# Fitting a nanobody to a PRD domain from Pediococcus parvulus

How do you cover a patch of protein that is both greasy and polar? This site on a PRD domain-containing protein from Pediococcus parvulus mixes aromatic and aliphatic side chains with amides and charges. A binder has to bury the oily parts without leaving polar groups stranded. All structures and binding outcomes here are computed predictions, not measurements.

Target sequence: MHFINAKGVDAESDPTDTLSMKVNRIVNAVFKEYGIKRNLNNQNYFDRLMIHLQYLVERVQNKTLDDHVLNNNIEQDFHRLYPKSYEISGKICGQLESNLKITLNENERVYFIIHIQRLIQESENVLP

Starting nanobody: QVQLVESGGGLVQAGGSLRLSCAASGFKYEPLMMAWYRQAPGKEREWVAAIIYFNGEKKYADSVKGRFTISRDNAKNTVYLQMNSLKPEDTAVYYCYVFTRSSYWGQGTQVTVSA

The predicted pose of the binder on its target:
């Protein structure tokens, strides 16, 4: 039972629920655009990412996002290694930053790149 | 506390071989990637090789392809870099890197390749 509050969502909605719903809508919209769906082959990876999004929401709510990450150009290495996942993750991260008015550090962006790669590489990576 | 301990560096003549090890411990979260980076005097740190945990995929910088091999021992949480056909331009401090949800760096081990 959720209410939209007076600031553009259901009145009396828990701000955590409202933020969580916004984050999920952003991610699901990008997933739909790129044809990423939860299935038997990726469900553990998919569910782990959804749990991470809940944790991200908590850190945003508590203003505990870590901004002490040194710039080591790790993200650029992933751009060369996984260009499609880099593109998808960049769209998600950009929309999260814009809509939540936050800055995601390099570790958070790399986390998304790796997890998106898990989701999109299911059919072509049958060996270790 | 996460700890990364590199070993295996040293002085070697061109054409020789070294094997670097990185023993990793204390992770709260499962590693997603382990890698080797290097930094030569006066240069920026550069990526050398990586192993991706979820599929075991190995990636190499063009400058080391065919000469270097990354591997891991899951039972010991240890990553190796086998360096063959070493060249003076491979001289650098080599750093172990682990990504979980955060980046972790070792202290570095010196590799010196003499002409």
């Amino acid at each position: 039972m959720h209410f939209i509050n007076a600031k553009g969502v259901d009145a009396e909605s828990d701000p955590t629920d409202t933020l969580s719903m916004k984050v999920n809508r952003i991610v699901n919209a990008v997933f739909k655009e790129y044809g990423i769906k939860r299935n038997l082959n990726n469900q553990n990876y998919f569910d782990r990412l959804m749990i991470h999004l809940q944790y991200l929401v908590e850190r945003v709510q508590n203003k505990t996002l870590d901004d002490h990450v040194l710039n080591n150009n790790i993200e650029q290495d992933f751009h060369r290694l996984y260009p499609k996942s880099y593109e998808i993750s960049g769209k998600i991260c950009g929309q999260l930053e814009s809509n939540l008015k936050i800055t995601l550090n390099e570790n958070e962006r790399v986390y998304f790149i790796i997890h998106i790669q898990r989701l999109i590489q299911e059919s072509e990576n049958v060996l270790p | 506390q996460v700890q990364l301990v590199e070993s295996g560096g040293g002085l070697v003549q061109a054409g020789g071989s070294l094997r670097l090890s990185c023993a990793a411990s204390g992770f709260k979260y499962e590693p997603l990637m382990m890698a080797w980076y290097r930094q030569a005097p006066g240069k920026e740190r550069e990526w050398v090789a990586a192993i991706i945990y979820f599929n075991g995929e190995k990636k190499y910088a063009d400058s080391v392809k065919g000469r270097f091999t990354i591997s891991r021992d899951n039972a010991k949480n240890t990553v190796y870099l086998q360096m063959n056909s070493l060249k003076p331009e491979d001289t650098a401090v080599y750093y172990c890197y682990v990504f979980t949800r955060s980046s972790y760096w070792g202290q570095g081990t010196q590799v010196t390749v003499s002409a």

Numbering runs sequentially along each chain rather than following an antibody scheme, and substitutions always refer to the binder.

In the starting design, our first lead, the CDR1 and CDR3 loops meet the target's helical surface around F78 and N107 to H115. CDR2 reaches toward target L81, Y82 and Q117 to Q121, while the framework covers I74, D77 and L81.

## Round 1: L32->M/S103->P

The L32->M/S103->P variant is predicted to be a far weaker binder than the current lead. In the lead, L32 rests against target Y111, I114 and H115, and S103 hydrogen bonds to target N107 through backbone and side chain. The variant has no reliable placement. Proline lacks both a hydroxyl and a backbone NH, making it a plausible culprit, though methionine may contribute.

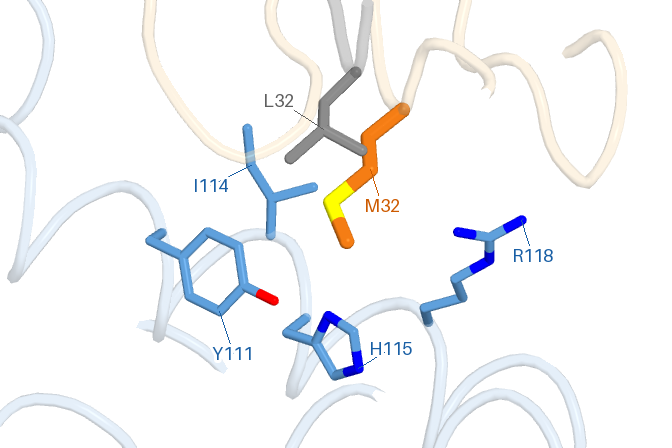
L32->M near target Y111, I114 and H115, with the old side chain gray, the new one orange and target residues blue. In every panel, a dashed line is a polar contact in that particular model; the text goes by what most predictions agree on, which may be fewer bonds.

## Round 2: F54->Y/K59->N/F99->S

With F54->Y/K59->N/F99->S, modelled binding falls far below the lead's, and the docking becomes uncertain. Originally F54 lies on target Q117 and R118, K59 on L81 and Y82, and F99 across N107, V110, Y111 and I114. Shrinking F99 and K59 probably removes too much buried surface.

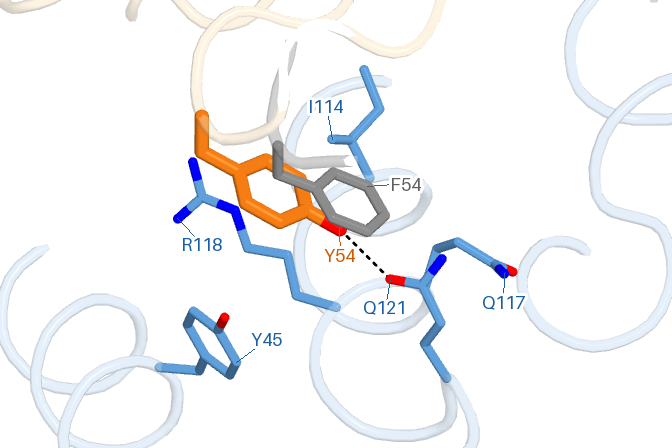
F54->Y beside target Q117, R118 and Q121.

## Round 3: L32->S/G56->F

L32->S/G56->F is probably a neutral change for predicted binding. Serine only grazes target I114 and H115, and F56 finds no lasting partner. The binder shifts, and its E57 loses a hydrogen bond to target Y82. Neither that bond nor leucine's bulk appears essential.

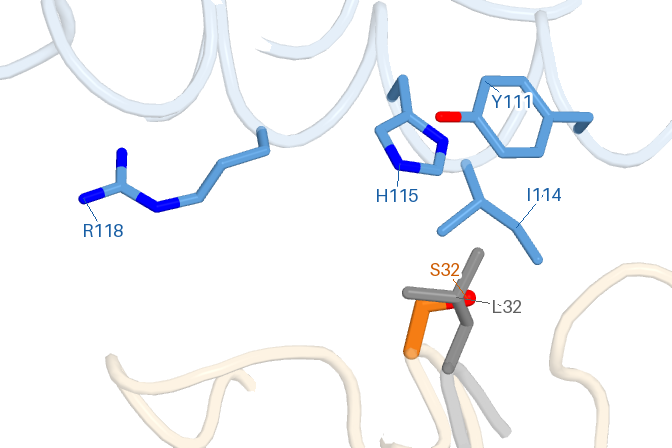
L32->S facing target Y111, I114 and H115.

## Round 4: F54->W/G56->W

The F54->W/G56->W variant is predicted to bind about as well as the lead. W54 keeps target Q117 and R118 and also reaches I114, while W56 stays out of steady contact. There seems to be room for larger rings, but no reward.

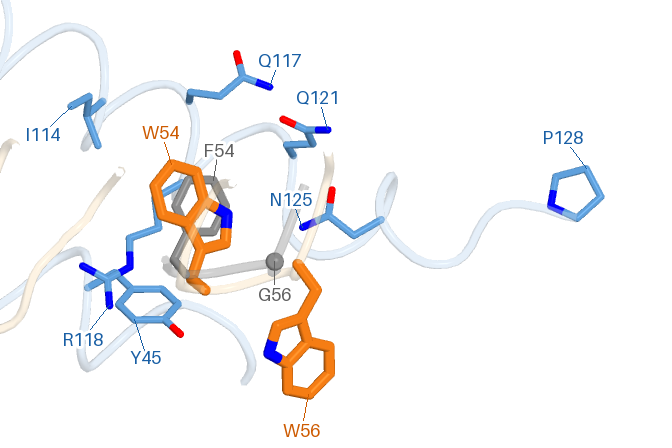
F54->W/G56->W with target I114, Q117, R118 and Q121.

## Round 5: L32->R/E57->H/T100->A

L32->R/E57->H/T100->A engages the target far less strongly in the model. R32 still touches target I114 but brings positive charge close to R48 and R118, where repulsion is likely. H57 loses the bond to target Y82, and binder R101 leaves Y111. Position 100 only brushes Y111 either way.

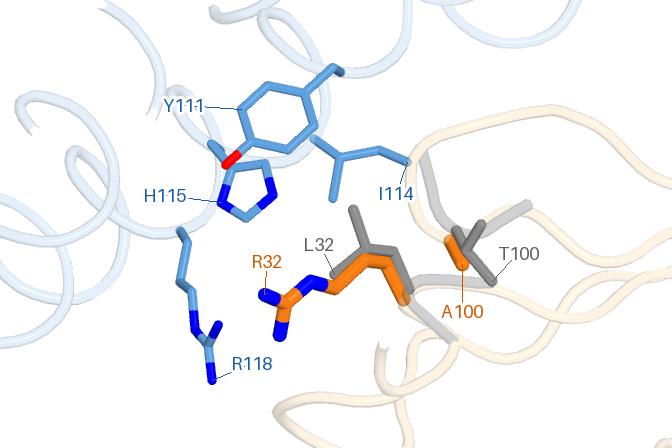
L32->R and T100->A near target Y111, I114 and R118.

## Round 6: L32->V/F54->I/R101->D

L32->V/F54->I/R101->D is expected to be a much worse binder, and no convincing complex emerges. The substitutions shorten L32 and R101, which both lean on target Y111, and remove the flat ring lying on Q117 and R118. Any of these, or the charge reversal at 101, could be responsible.

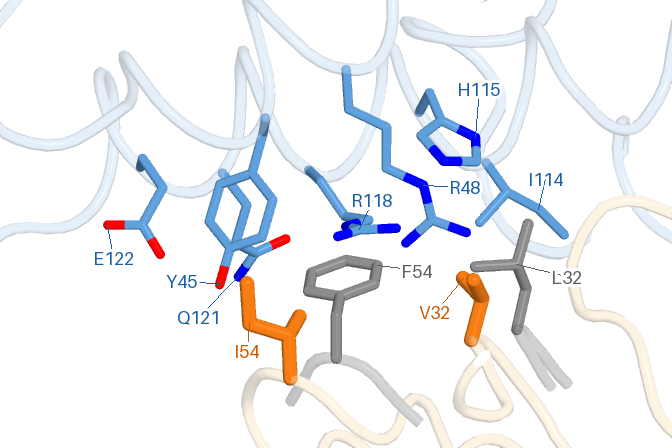
F54->I and L32->V around target I114, H115 and R118.

## Round 7: S102->Q/S103->N

The S102->Q/S103->N variant is a weaker predicted binder than the lead. Position 102 skims target N107 before and after. N103 still hydrogen bonds to N107, but the backbone bond disappears, suggesting that a small serine lets the loop sit closer.

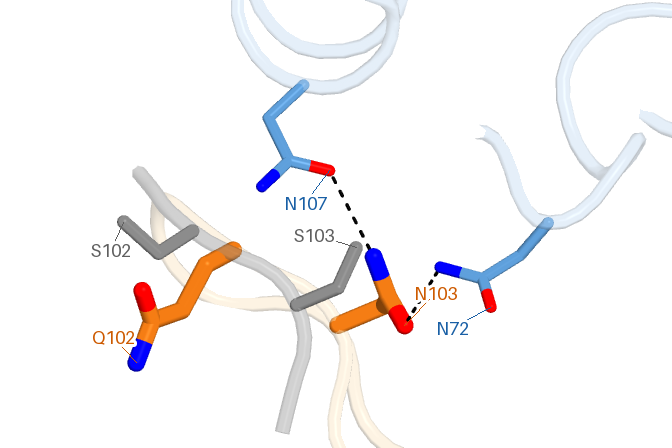
S103->N and S102->Q with target N72 and N107.

## Round 8: L32->V/E57->V

L32->V/E57->V binds far less strongly in the prediction. V32 holds target I114 but loses Y111 and H115. V57 gives up the bond to Y82 and hardly reaches Q121, while binder K59 gains a bond to the target's L81 backbone. Round 3 tolerates similar losses, so the contacts do not explain this drop.

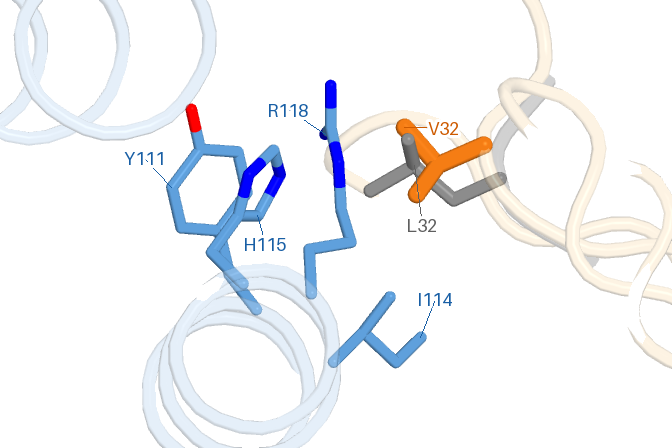
L32->V opposite target Y111, I114 and H115.

## Round 9: I52->L/F99->T

I52->L/F99->T is likely to weaken predicted binding. L52 stays on target Y82, but T99 keeps only I114, abandoning N107, V110 and Y111. Binder E57 also loses its bond to Y82. A new salt bridge from binder E30 to target R48, and F54 reaching target Y45, apparently cannot make up for the missing ring.

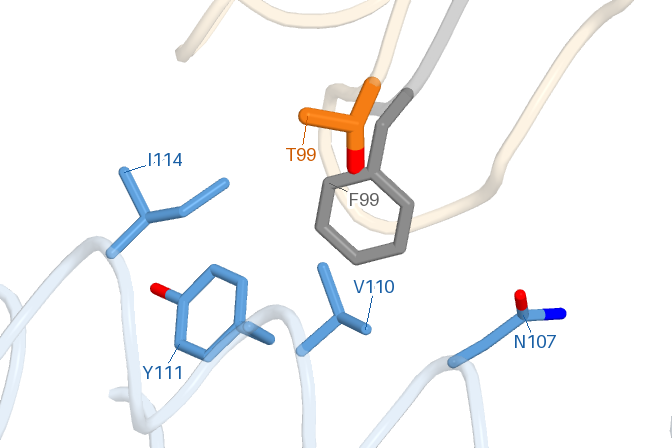
F99->T among target N107, V110, Y111 and I114.

## Round 10: Y97->H/F99->L/S103->R

The Y97->H/F99->L/S103->R variant is computed to be a far weaker binder. H97 lets go of target I74, L99 retains only V110, and R103 lies against N107 without hydrogen bonding. The binder shifts, pulling its Y37 off target I74 and D77. Loosening several neighboring anchors together probably unseats it.

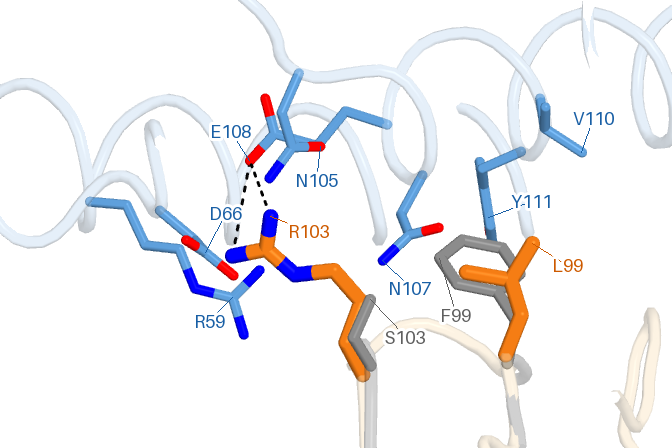
F99->L and S103->R near target N107, V110 and Y111, with the old binder laid onto the new pose.

## Round 11: Y29->E/M33->F

Y29->E/M33->F engages the target more strongly in the model and becomes the current lead. M33 touches target F78, whereas F33 also reaches V110 and I114, the latter no longer contacted by binder F99. A broad ring plausibly fills this hydrophobic space better. Position 29 has no steady contact either way, so F33 is the likelier cause, though it is not tested alone.

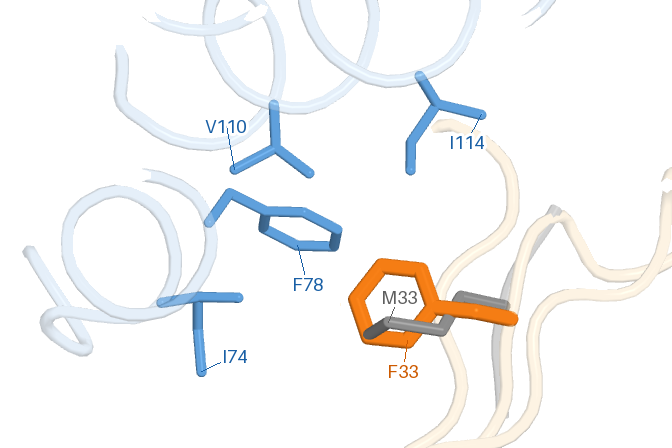
M33->F with target I74, F78, V110 and I114.

## Round 12: F54->Y/S103->D

F54->Y/S103->D is expected to bind much worse than the new lead. Y54 hydrogen bonds to target Q121 and keeps R118, trading I114 and Q117 for Y45. D103 loses the bond to target N107 and lies against L70. A carboxylate beside leucine, without its polar partner, is the likelier problem.

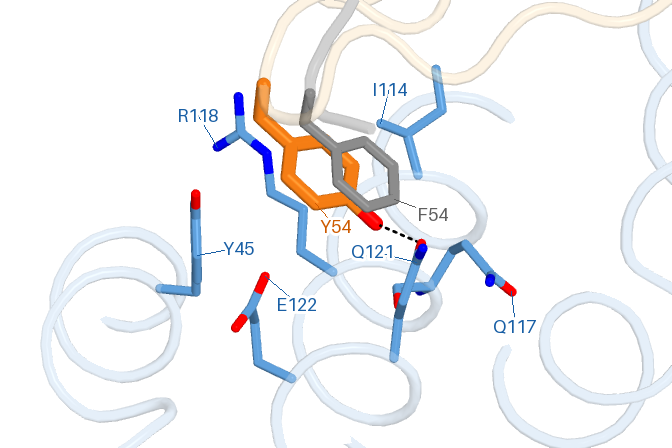
F54->Y near target Y45, R118 and Q121.

## Round 13: L32->T/I52->L/F99->L

The L32->T/I52->L/F99->L variant is about level with the lead in predicted binding. T32 keeps only target Y111 and L99 only V110. However, L52 adds I114 to its Y82 contact, and binder F33 spreads onto L81 and Y82. This repacking may offset the smaller side chains.

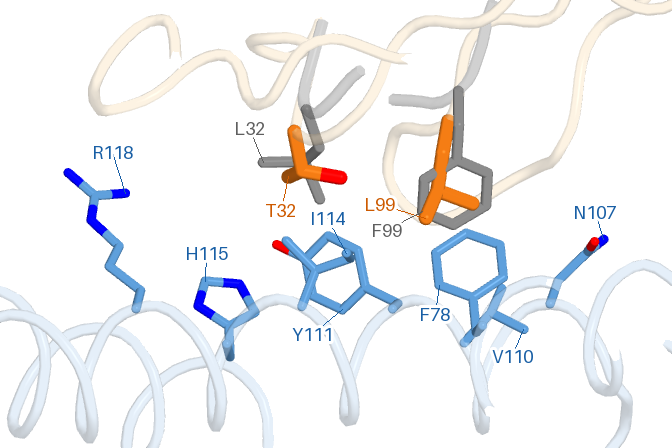
F99->L and L32->T along target V110, Y111 and I114.

## Round 14: I52->M/Y53->V/N55->D

I52->M/Y53->V/N55->D is predicted to bind more strongly and takes over as the current lead. M52 extends from target Y82 to I114 and Q117, probably because its flexible, unbranched chain can follow the surface. Position 53 stays out of steady contact, and D55 loses the hydrogen bond to Q121.

Nearby, binder F33 swaps target I114 for L81, F99 regains I114, and K59 bonds to the L81 backbone, while E57 releases Y82. Better packing seems to outweigh the lost bonds, but no substitution can take sole credit.

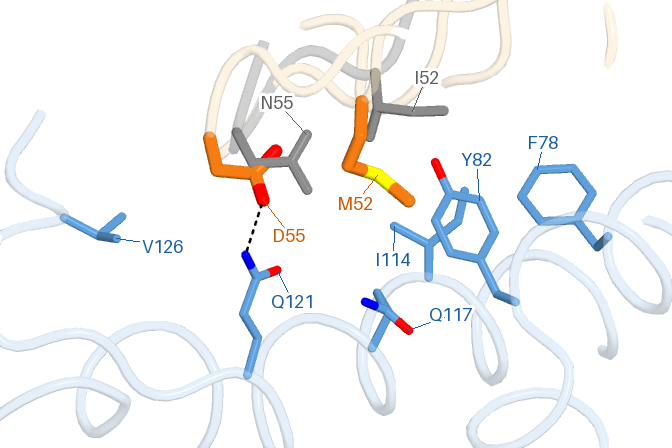
I52->M and N55->D with target Y82, I114, Q117 and Q121.

## Round 15: F33->Y/K59->T

F33->Y/K59->T is probably neutral for modelled binding. Y33 keeps target F78 but loses L81 and Y82. T59 still touches L81, without the backbone bond or the Y82 contact. Hydrogen bonds from binder E57 to target Y82 and from binder R101 to Y111 may compensate.

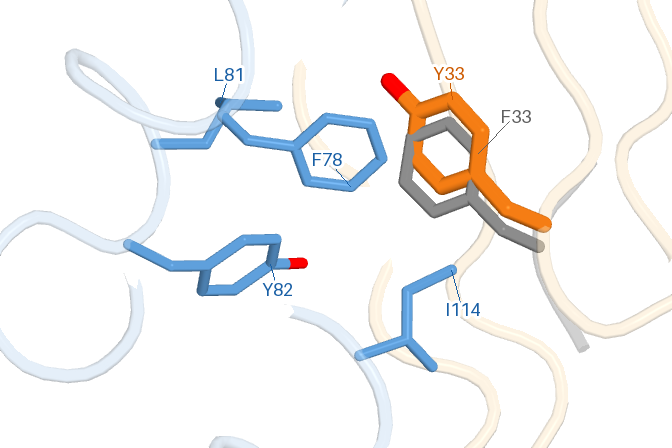
F33->Y beside target F78, L81 and Y82.

## Round 16: E29->Y/V53->A/F54->Y

The E29->Y/V53->A/F54->Y variant is predicted to be much the same as the lead. Positions 29 and 53 remain without steady partners. Y54 stays on target R118 and bonds to the Q117 backbone, while binder K59 loses its bond to L81. Tolerance of Y29 and Y54 here supports F33 as the driver in round 11 and D103 as the liability in round 12.

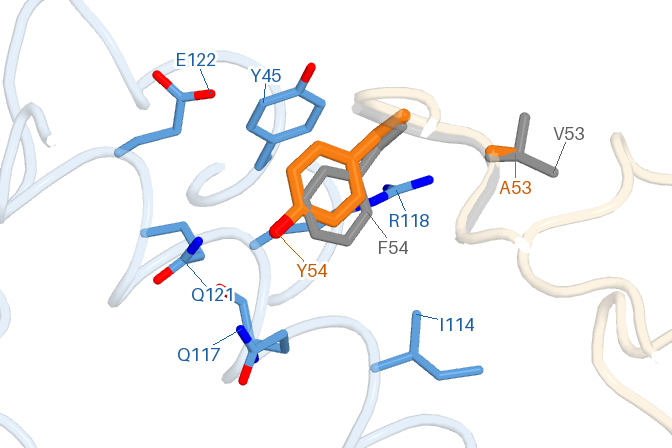
F54->Y and V53->A near target Q117, R118 and Q121.

## Round 17: D55->Q/S102->H/S103->K

D55->Q/S102->H/S103->K engages the target far less strongly in the prediction. Q55 makes fuller contact with target Q121, and H102 only brushes N107, as serine does. K103 forms a salt bridge with target E106 but loses the hydrogen bonds to N107, and binder R45 releases the N72 backbone. The new charge pair appears a poor substitute for serine's close fit.

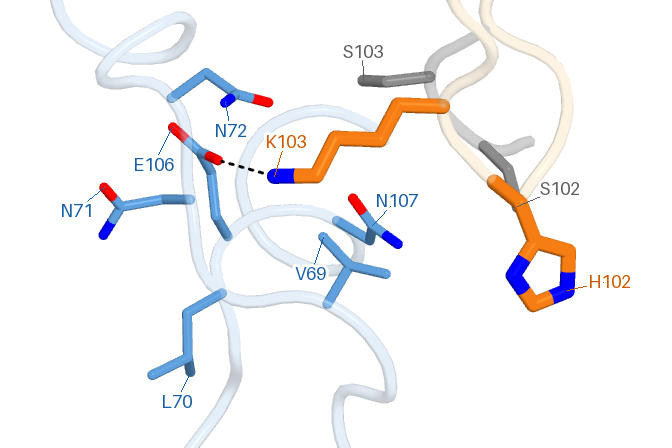
S103->K and S102->H around target N72, E106 and N107.

## Round 18: L32->I/F33->L/K59->Y

L32->I/F33->L/K59->Y is expected to be a much worse binder. I32 adds target H115, and Y59 trades the L81 backbone bond for one to Y82. L33 keeps only F78, and binder M52 and F54 both leave target Q117. Y33 has similarly reduced contacts without a penalty, so aromatic shape at 33 may matter, though the other substitutions could be responsible.

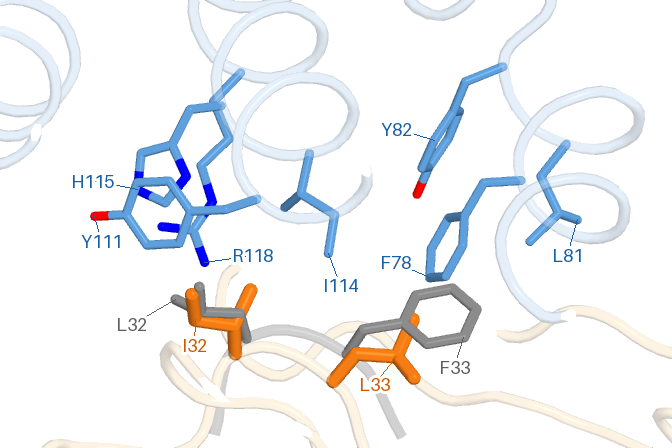
L32->I and F33->L with target F78, Y111, I114 and H115.

## What this target wants from a binder

The best design overall comes from round 14 and carries Y29->E/M33->F/I52->M/Y53->V/N55->D. It is predicted to bind far better than the start, with a confidently modelled interface.

Final nanobody: QVQLVESGGGLVQAGGSLRLSCAASGFKEEPLFMAWYRQAPGKEREWVAAIMVFDGEKKYADSVKGRFTISRDNAKNTVYLQMNSLKPEDTAVYYCYVFTRSSYWGQGTQVTVSA

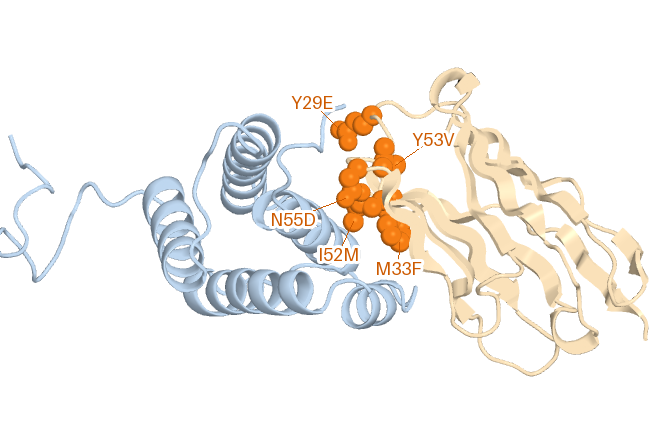
The final complex, with the target pale blue, the binder pale orange and side chains that differ from the start as orange spheres.

The predictions favor a well-filled hydrophobic center: an aromatic ring at binder position 33 over target F78, and a flexible methionine at 52 spanning Y82, I114 and Q117. Phenylalanine suits 99, against V110 and Y111, with leucine tolerated only in a design carrying F33. Position 54 accepts phenylalanine, tyrosine or tryptophan against target R118. Binder Y37, Y97 and W105 cover target I74, while W47 and K59 cover L81.

At the polar edge, the predictions favor serine at 103, hydrogen bonded to target N107. Every variant replacing it fares worse, although each carries other changes too. Positions 29, 53 and 56 make no steady contact and look permissive.

They argue against positive charge at 32 near target R48 and R118, and against small polar residues at 99. Replacing binder E57 also calls for caution, even though its hydrogen bond seems dispensable. Above all, they disfavor giving up central packing or the N107 bonds for a salt bridge at the rim.